# Interface changes in a minibinder for a (2Fe-2S)-binding protein

The target is a (2Fe-2S)-binding protein from a Myxococcales bacterium, possibly a single domain of it. The binder is a helical miniprotein of 90 residues.

Target sequence: MTDELNLTFLPDGEVVKVARGTKVLAAVLKAGRPIGYACRGLGVCVSCRVRIIGPTSTPSALERVQLATLDEPSAYRLACLCRLEGDASVRADYW

Starting binder: EELEDILVRALGERAFRDFLTELLRILKATPPKSFDDRIRAMGRAIILALRKNGKSRKEMARIFRENARSDMPDAALIFRSAYDIFIANQ

This is the structural model for those sequences.
């Protein structure tokens, strides 16, 4: 229980249970949701960008540089670099 | 191990900070249209950062070759791109 987190997929509300520290990309793929990962989760693209609310790892300097190329940098995290640290809600622009 | 950790180890702290500065400048000046564009931008930023930090041509070539064989595919792609750009501009 304390080691599992709820990740809620918006807008439909589907919940997937994952371990603390799970990368958001891994959780999204486990849920069977379409997501861009042209770099295969390796952190050099913005195709895995998601909107996420909840406790997550702090963006690294490299992630922040990648996000700075987006129109709304503060609205996104890169799912392949973002780790869950508590219950969170996630949405991709195309779900 | 994360890509940023590999980059810090390969470049050192000072060159890594210069790399971030150069990368942001490149990406904003020439918004990438593809994954390959981003990889090339990172390769160019590495070259600029290492030059700014006084690395010799021999040392740069060594850094690129060693890290182009990284077990992390992104690191390998980035340093392979840096190596290809570096050689083309010699």
């Amino acid at each position: 229980m304390t080691d599992e987190l709820n990740l809620t997929f918006l807008p439909d509300g589907e919940v997937v249970k994952v371990a603390r520290g799970t990368k958001v990309l891994a959780a999204v793929l486990k849920a069977g949701r379409p997501i861009g990962y042209a770099c295969r989760g390796l952190g050099v693209c913005v195709s895995c960008r998601v909107r996420i609310i909840g406790p997550t790892s702090t963006p690294s300097a490299l992630e922040r540089v990648q996000l700075a190329t987006l129109d709304e940098p503060s609205a996104y995290r890169l799912a392949c670099l973002c780790r869950l640290e508590g219950d969170a809600s996630v949405r991709a622009d195309y779900w | 191990e994360e890509l940023e950790d590999i980059l810090v180890r390969a470049l050192g702290e000072r060159a890594f900070r210069d790399f971030l500065t150069e990368l942001l400048r490149i990406l904003k000046a020439t918004p990438p249209k593809s994954f390959d564009d981003r990889i090339r931008a990172m390769g160019r930023a590495i070259i600029l950062a290492l030059r700014k930090n006084g690395k010799s041509r021999k040392e740069m070539a060594r850094i690129f070759r060693e890290n182009a064989r990284s077990d992390m595919p992104d690191a390998a792609l980035i340093f392979r791109s840096a190596y290809d750009i570096f050689i083309a501009n010699q």

The site on the target spans a loop running from A38 to V46 and a largely helical stretch from S60 to T69, with K23 and R83 nearby. All structures and binding outcomes here are computed predictions, not measurements. Each candidate changes binder residues in the parent, the best design up to that point, and is compared with it.

## 1. F35→A, D74→N and L77→W

In the starting binder, F35 of helix 3 rests against target C39 and V44. In helix 5, D74 touches target L42, while L77 has no stable contact. The variant is a keeper, predicted to bind the target better, and becomes the parent.

A35 retains the contact with C39, N74 adds a hydrogen bond to the L42 backbone, and W77 lies across target C39, L42 and V44. The large indole may take over loop surface vacated by the phenylalanine, although credit cannot be divided among the changes.

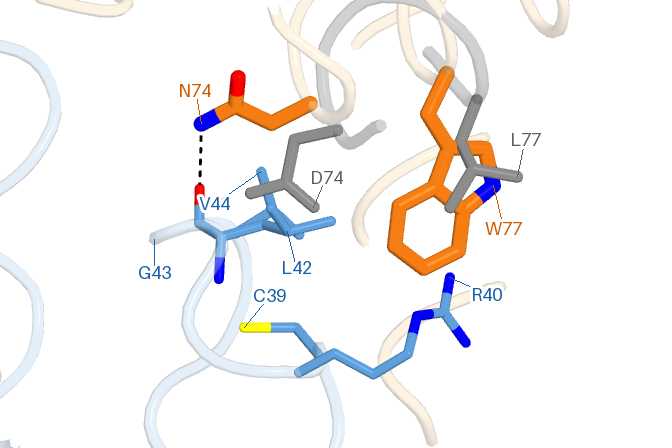
D74→N and L77→W beside target C39, L42 and V44, with old side chains gray, new ones orange and target residues blue. Each close-up shows one of several predicted models, with close polar atoms joined by dashes; only those that persist from model to model count as bonds in the text.

## 2. E2→R, R38→N and I78→Y

Binder E2 forms a salt bridge with target R83. Binder R38, in helix 3, lies against target C45 and V46 and hydrogen-bonds to T69, while I78 grazes target V44. This form of the binder is predicted to grip the target far less tightly, and the parent stays.

R2 only brushes target S60. N38 touches V44 and bonds to its backbone but does not reach T69, and Y78 meets target L42 and V44. The reversed charge and shortened reach probably cost more than the tyrosine adds.

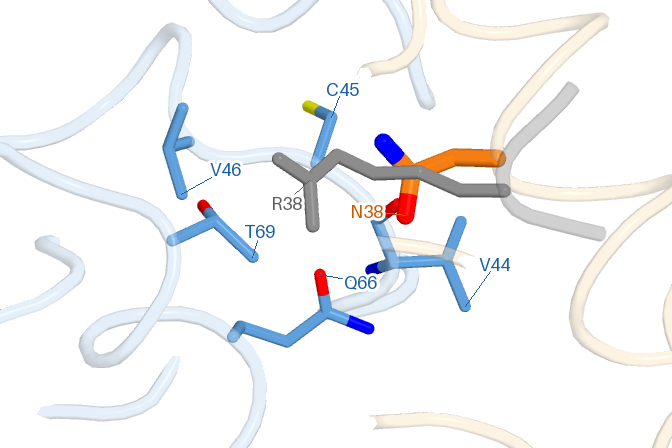
R38→N with target V44, C45, V46, Q66 and T69.

## 3. M42→F, P73→V and N74→H

Binder M42, in helix 3, contacts target V44 and Q66. P73 and N74 both touch target L42, with N74 also bonding to its backbone. The variant is expected to lose affinity and is set aside.

F42 sits against target V44 and L62, V73 makes no lasting contact, and H74 touches L42 without the hydrogen bond. A looser hold on the loop may be responsible, as may a rigid ring replacing flexible methionine.

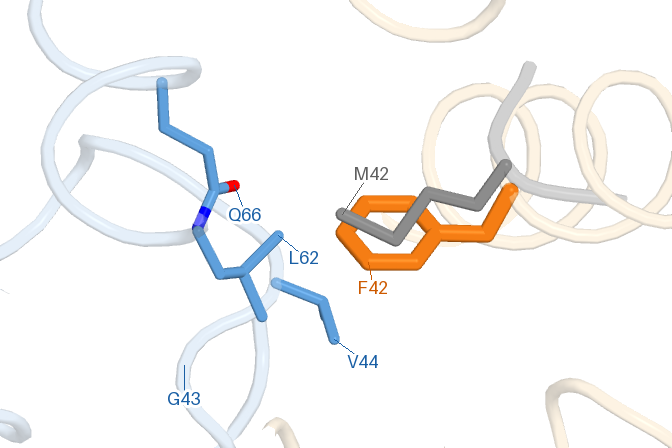
M42→F with target V44, L62 and Q66.

## 4. I78→V

Binder I78, in helix 5, makes only glancing contact with target V44. In the prediction, variant I78→V behaves as an improved binder, and it becomes the parent.

Valine grazes V44 just as isoleucine does, so the local contact does not explain the gain. Elsewhere, binder E4 settles against target L62 and R38 bonds to target Q66, while P73 leaves target L42. Removing a methyl group may let the helices seat a little differently.

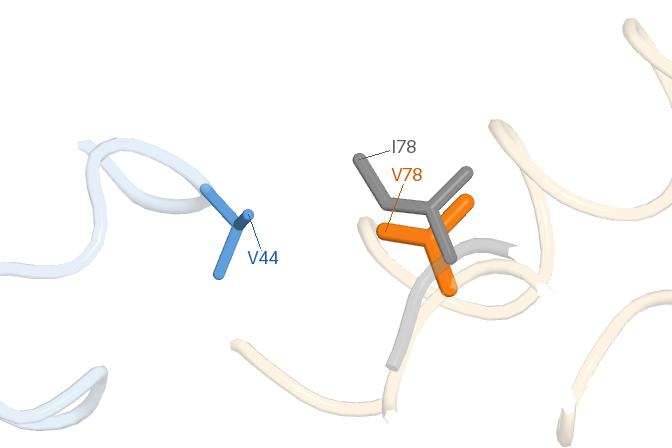
I78→V beside target V44.

## 5. L3→V and A35→I

Binder L3, in helix 1, leans on target L62, and A35 lightly touches target A38 and C45. Predicted affinity after these changes is reduced, so neither is kept.

I35 makes fuller contact with target A38, V44 and C45, but V3 only skims target L42 and L62. The shorter valine may give up useful hydrophobic contact, and both new residues are β-branched, which generally suits helices less well.

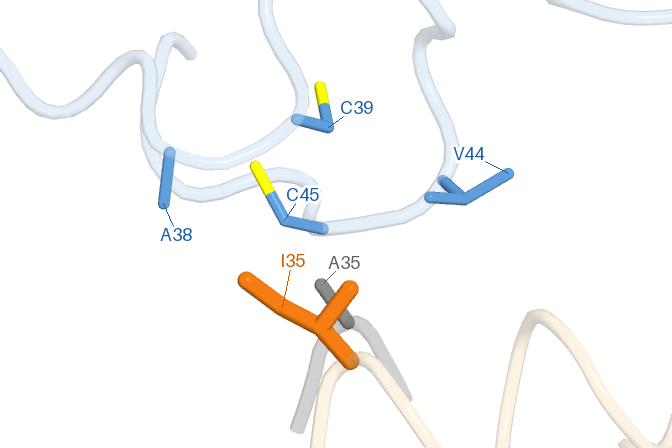
A35→I with target A38, C39, V44 and C45.

## 6. F19→I and L23→F

In binder helix 2, F19 touches target L62 and L23 touches target V65. This variant is one to drop, as it is predicted to bind the target worse.

I19 has no stable contact, whereas F23 spreads over target V44, L62, V65 and Q66. Binder E4 and N74 lose hydrogen bonds to the backbone of target A61 and L42, respectively. The added ring may wedge the surfaces apart, so broader contact at one position need not mean a better fit.

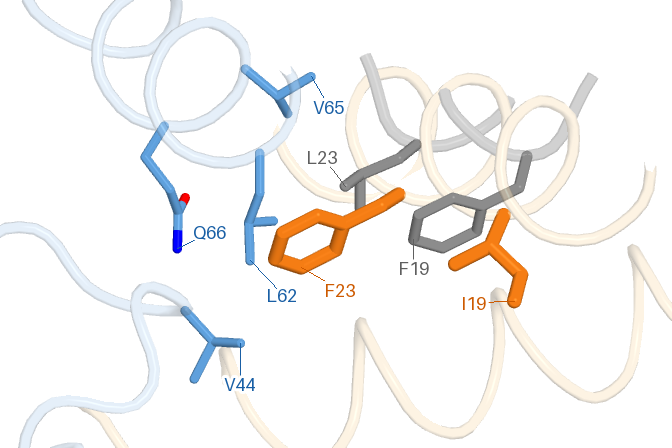
L23→F and F19→I with target V44, L62, V65 and Q66.

## 7. E4→L, L24→M and N74→W

Binder E4, in helix 1, hydrogen-bonds to target S60 and to the backbone of A61 and L62. L24 contacts target V65, and N74 bonds to the backbone of target L42. This form is predicted to grip far less tightly and is discarded.

No reliable binding arrangement emerges, so the new contacts cannot be read. A carboxylate is well suited to the exposed backbone NH groups at the start of a helix, and leucine's inability to play that role is one plausible cause.

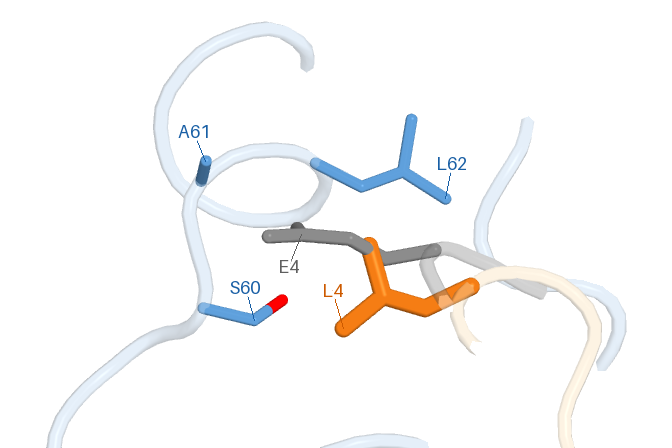
E4→L with target S60, A61 and L62.

## 8. L3→K, R38→Y and N74→M

Binder L3 contacts target L62, and N74 bonds to the target L42 backbone. R38 runs along target V44, C45 and V46 and hydrogen-bonds to Q66 and T69. The variant is expected to lose much affinity, and the parent stands.

K3 touches L42 but brings a positive charge close to target K23. Y38 retains V44 and C45 without either hydrogen bond, and M74 only touches V44. Charge repulsion and lost polar contacts are both likely contributors.

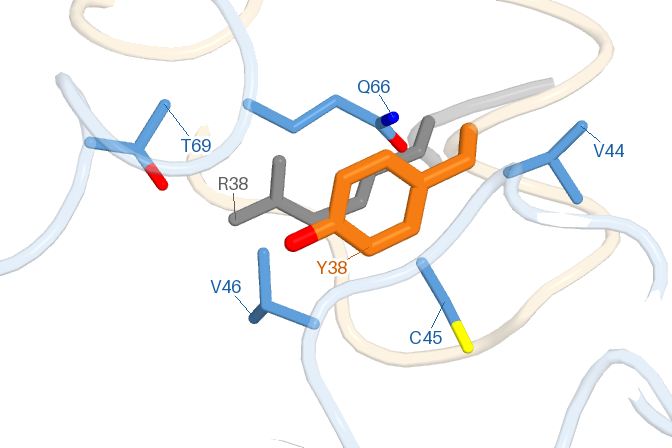
R38→Y with target V44, C45, V46, Q66 and T69.

## 9. E4→T, R38→H and W77→A

Binder E4 bonds to target S60, A61 and L62, R38 links the target loop to Q66 and T69, and W77 covers target C39 and L42. The modelled variant behaves as a severely compromised binder and is not retained.

T4 merely brushes S60 and L62. H38 stays at the loop, bonding to the target V44 backbone, and A77 has no stable contact. Each replacement is shorter than the original, which probably loosens several parts of the interface at once.

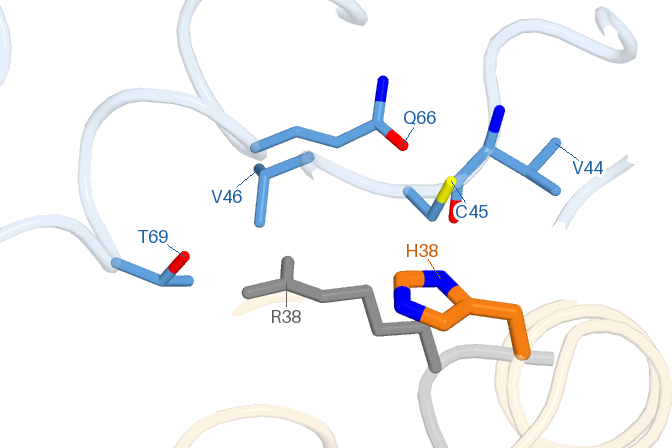
R38→H with target V44, C45, V46, Q66 and T69.

## 10. E4→P, L23→M and N74→E

Binder E4 hydrogen-bonds to target S60, A61 and L62, L23 rests on target V65, and N74 bonds to the target L42 backbone. Predicted affinity after these changes is sharply reduced, and the parent is unchanged.

P4 touches L62 and E74 touches L42, both without hydrogen bonds. M23 extends across target L62, V65 and Q66, but this extra nonpolar contact apparently cannot compensate. Proline may also disturb helix 1.

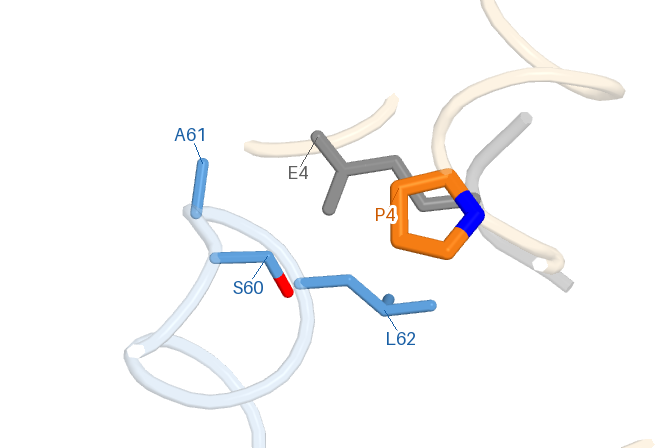
E4→P with target S60, A61 and L62.

## 11. L23→N and A35→L

Binder L23 lies against target V65, and A35 grazes target A38 and C45. The variant is a keeper, with better predicted binding, and becomes the parent.

N23 keeps the V65 contact and adds a hydrogen bond to target Q66, while L35 meets target C39 and V44. Pairing an amide with the target's glutamine may help, though the leucine could also contribute. Binder N74 loses its bond to the target L42 backbone, so that bond appears dispensable here.

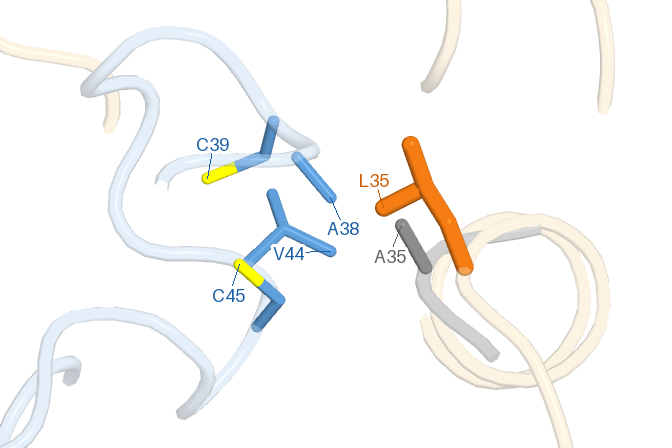
A35→L with target A38, C39, V44 and C45.

## 12. N23→Q and L35→F

Binder N23 touches target V65 and bonds to Q66, and L35 contacts target C39 and V44. This form is predicted to grip the target much less tightly and is rejected.

Q23 and F35 keep the same partners, so their own contacts do not account for the loss. Binder R38, however, gives up target V46 and T69 and bonds to the V44 backbone instead. The larger side chains may crowd the arginine out of position.

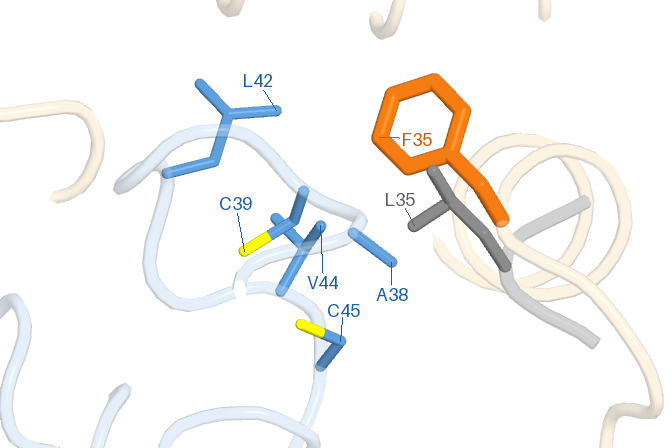
L35→F with target A38, C39, L42, V44 and C45.

## 13. E2→S and E4→L

Binder E2 forms a salt bridge with target K23, and E4 bonds to target S60 and the backbone of A61 and L62. The variant is expected to suffer a large loss of affinity, so both glutamates stay.

S2 has no stable partner, and L4 only touches L62. In helix 2, binder L20 loses target L62 and V65, and L24 also loses V65. The acidic N-terminus may therefore help position the neighboring hydrophobic surface.

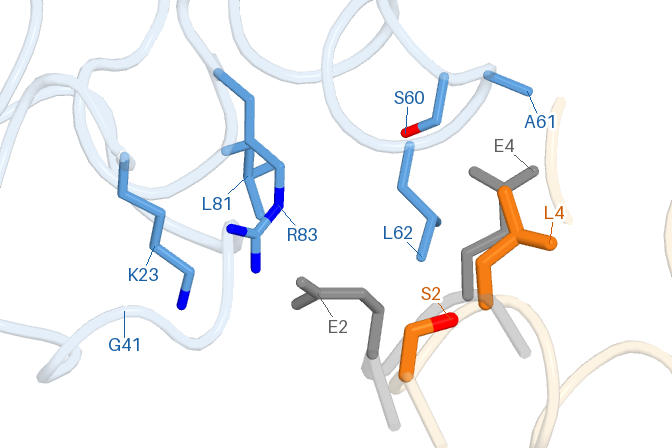
E4→L and E2→S with target K23, S60, A61, L62 and R83.

## 14. E4→L and N74→I

Binder E4 holds its hydrogen bonds to target S60, A61 and L62, while N74 simply touches target L42. The variant behaves in the prediction as a much poorer binder and is dropped.

I74 contacts target L42 and V44, but L4 only skims its former partners, and the salt bridge from binder E2 to target K23 disappears. Since N74 has no hydrogen bond to lose in this parent, position 4 is the likelier cause.

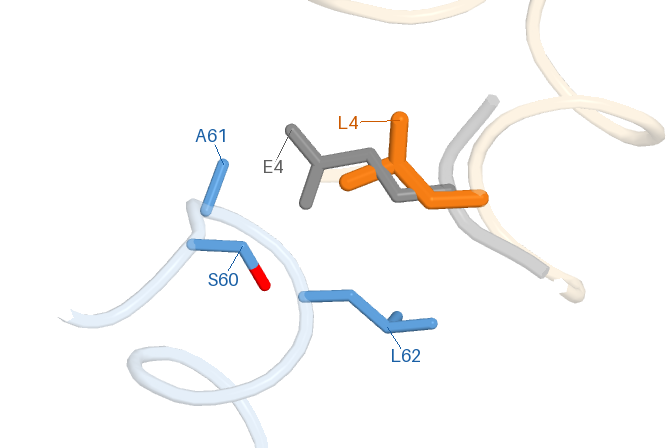
E4→L with target S60, A61 and L62.

## 15. F19→L and L35→A

Binder F19 contacts target L62, and L35 contacts target C39 and V44. Predicted affinity after these changes is improved, and this candidate becomes the parent.

L19 makes no lasting contact, A35 nestles against target A38 and C39, and binder W77 regains C39. Alanine may leave more room for the tryptophan, but the two changes are not separated. The aromatic contact at position 19 seems unnecessary.

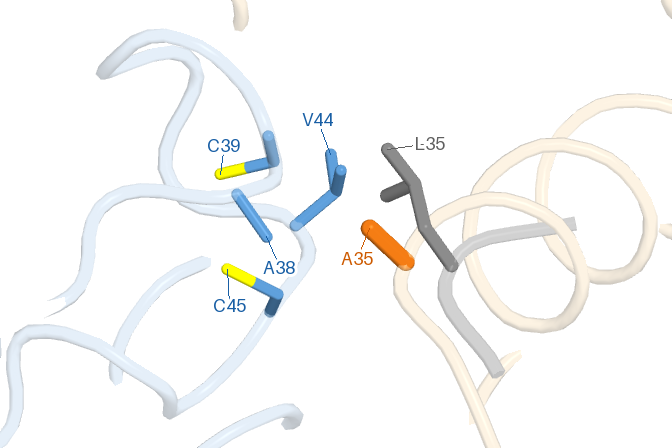
L35→A with target A38, C39, V44 and C45.

## 16. E4→D and R38→K

Binder E4 bonds to target S60, A61 and L62. R38 lies along target V44, C45 and V46 and bonds to Q66 and T69. This variant is a clear drop, predicted to bind far worse.

Both changes preserve charge, and D4 keeps the glutamate's hydrogen bonds. K38 retains V44 and C45 but loses V46, Q66 and T69, suggesting that arginine's reach and branched hydrogen-bonding head matter beyond its charge. Binder E2 also loses its salt bridge to target K23, so the shorter aspartate may share the blame.

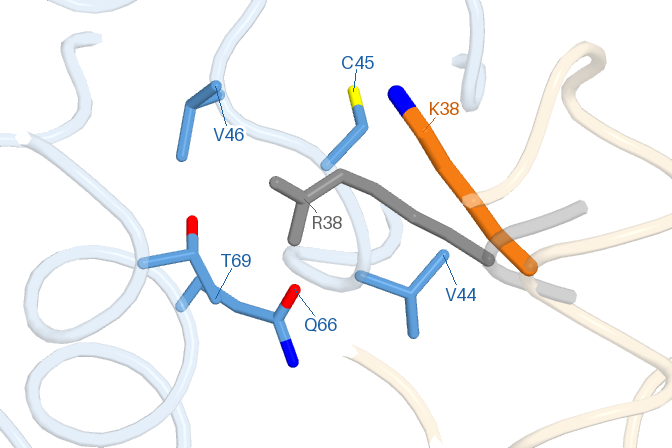
R38→K with target V44, C45, V46, Q66 and T69.

## 17. E4→L, K28→G and V78→L

Binder E4 bonds to target S60, A61 and L62, K28 in helix 2 bonds to the target A68 backbone, and V78 grazes target L42. This form is predicted to grip far less tightly, and the parent is retained.

L4 only touches L62, G28 has no stable contact, and L78 still just grazes L42. Binder L7 and F16 gain contact with L62, but this probably cannot replace the hydrogen bonds lost at both ends of the target's helical stretch.

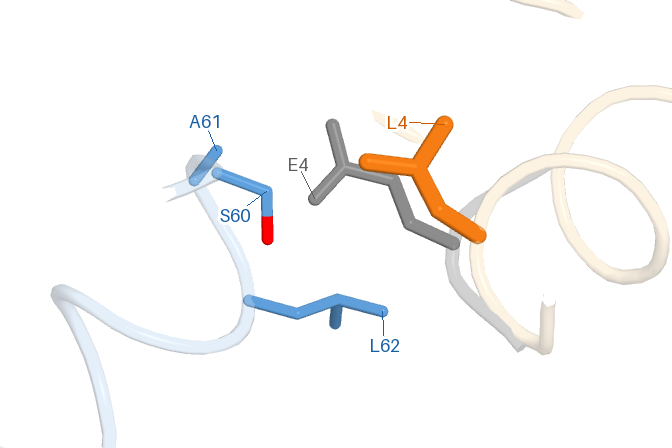
E4→L with target S60, A61 and L62.

## The resulting design

Candidate 15 is the best overall, with a confidently modelled interface and far better predicted binding than the start. It carries F19→L, L23→N, F35→A, D74→N, L77→W and I78→V.

Final binder: EELEDILVRALGERAFRDLLTENLRILKATPPKSADDRIRAMGRAIILALRKNGKSRKEMARIFRENARSDMPNAAWVFRSAYDIFIANQ

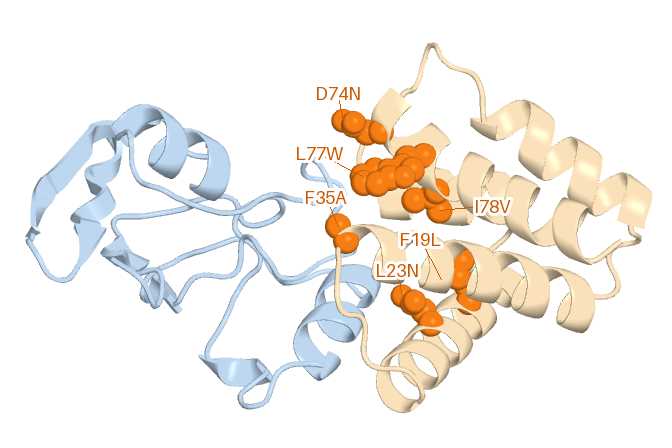
The whole final complex, with the target pale blue, the binder pale orange and side chains that differ from the start as orange spheres.

## What the target wants from a binder

The predictions most consistently favor glutamate at binder position 4, bonding to target S60 and the A61 and L62 backbone, and arginine at 38, spanning the target loop to Q66 and T69. Every candidate replacing either fares far worse, although always alongside other changes. An acid at position 2 complements target K23 and R83, and lysine at 28 reaches the target A68 backbone.

Nonpolar binder residues L3, L20, L24, L27, I39 and M42 together cover target L42, V44, A61, L62, V65 and T69. Among them, asparagine at 23 supplies a polar partner for target Q66. At the target loop, the favored combination is a small alanine at 35, asparagine at 74 and a broad tryptophan at 77, with valine at 78, the only change shown to help on its own.

The predictions disfavor positive charge near target K23 and R83, aromatic bulk at binder positions 23, 35 and 42, and trading the hydrogen bonds at positions 4 and 38 for extra hydrophobic contact.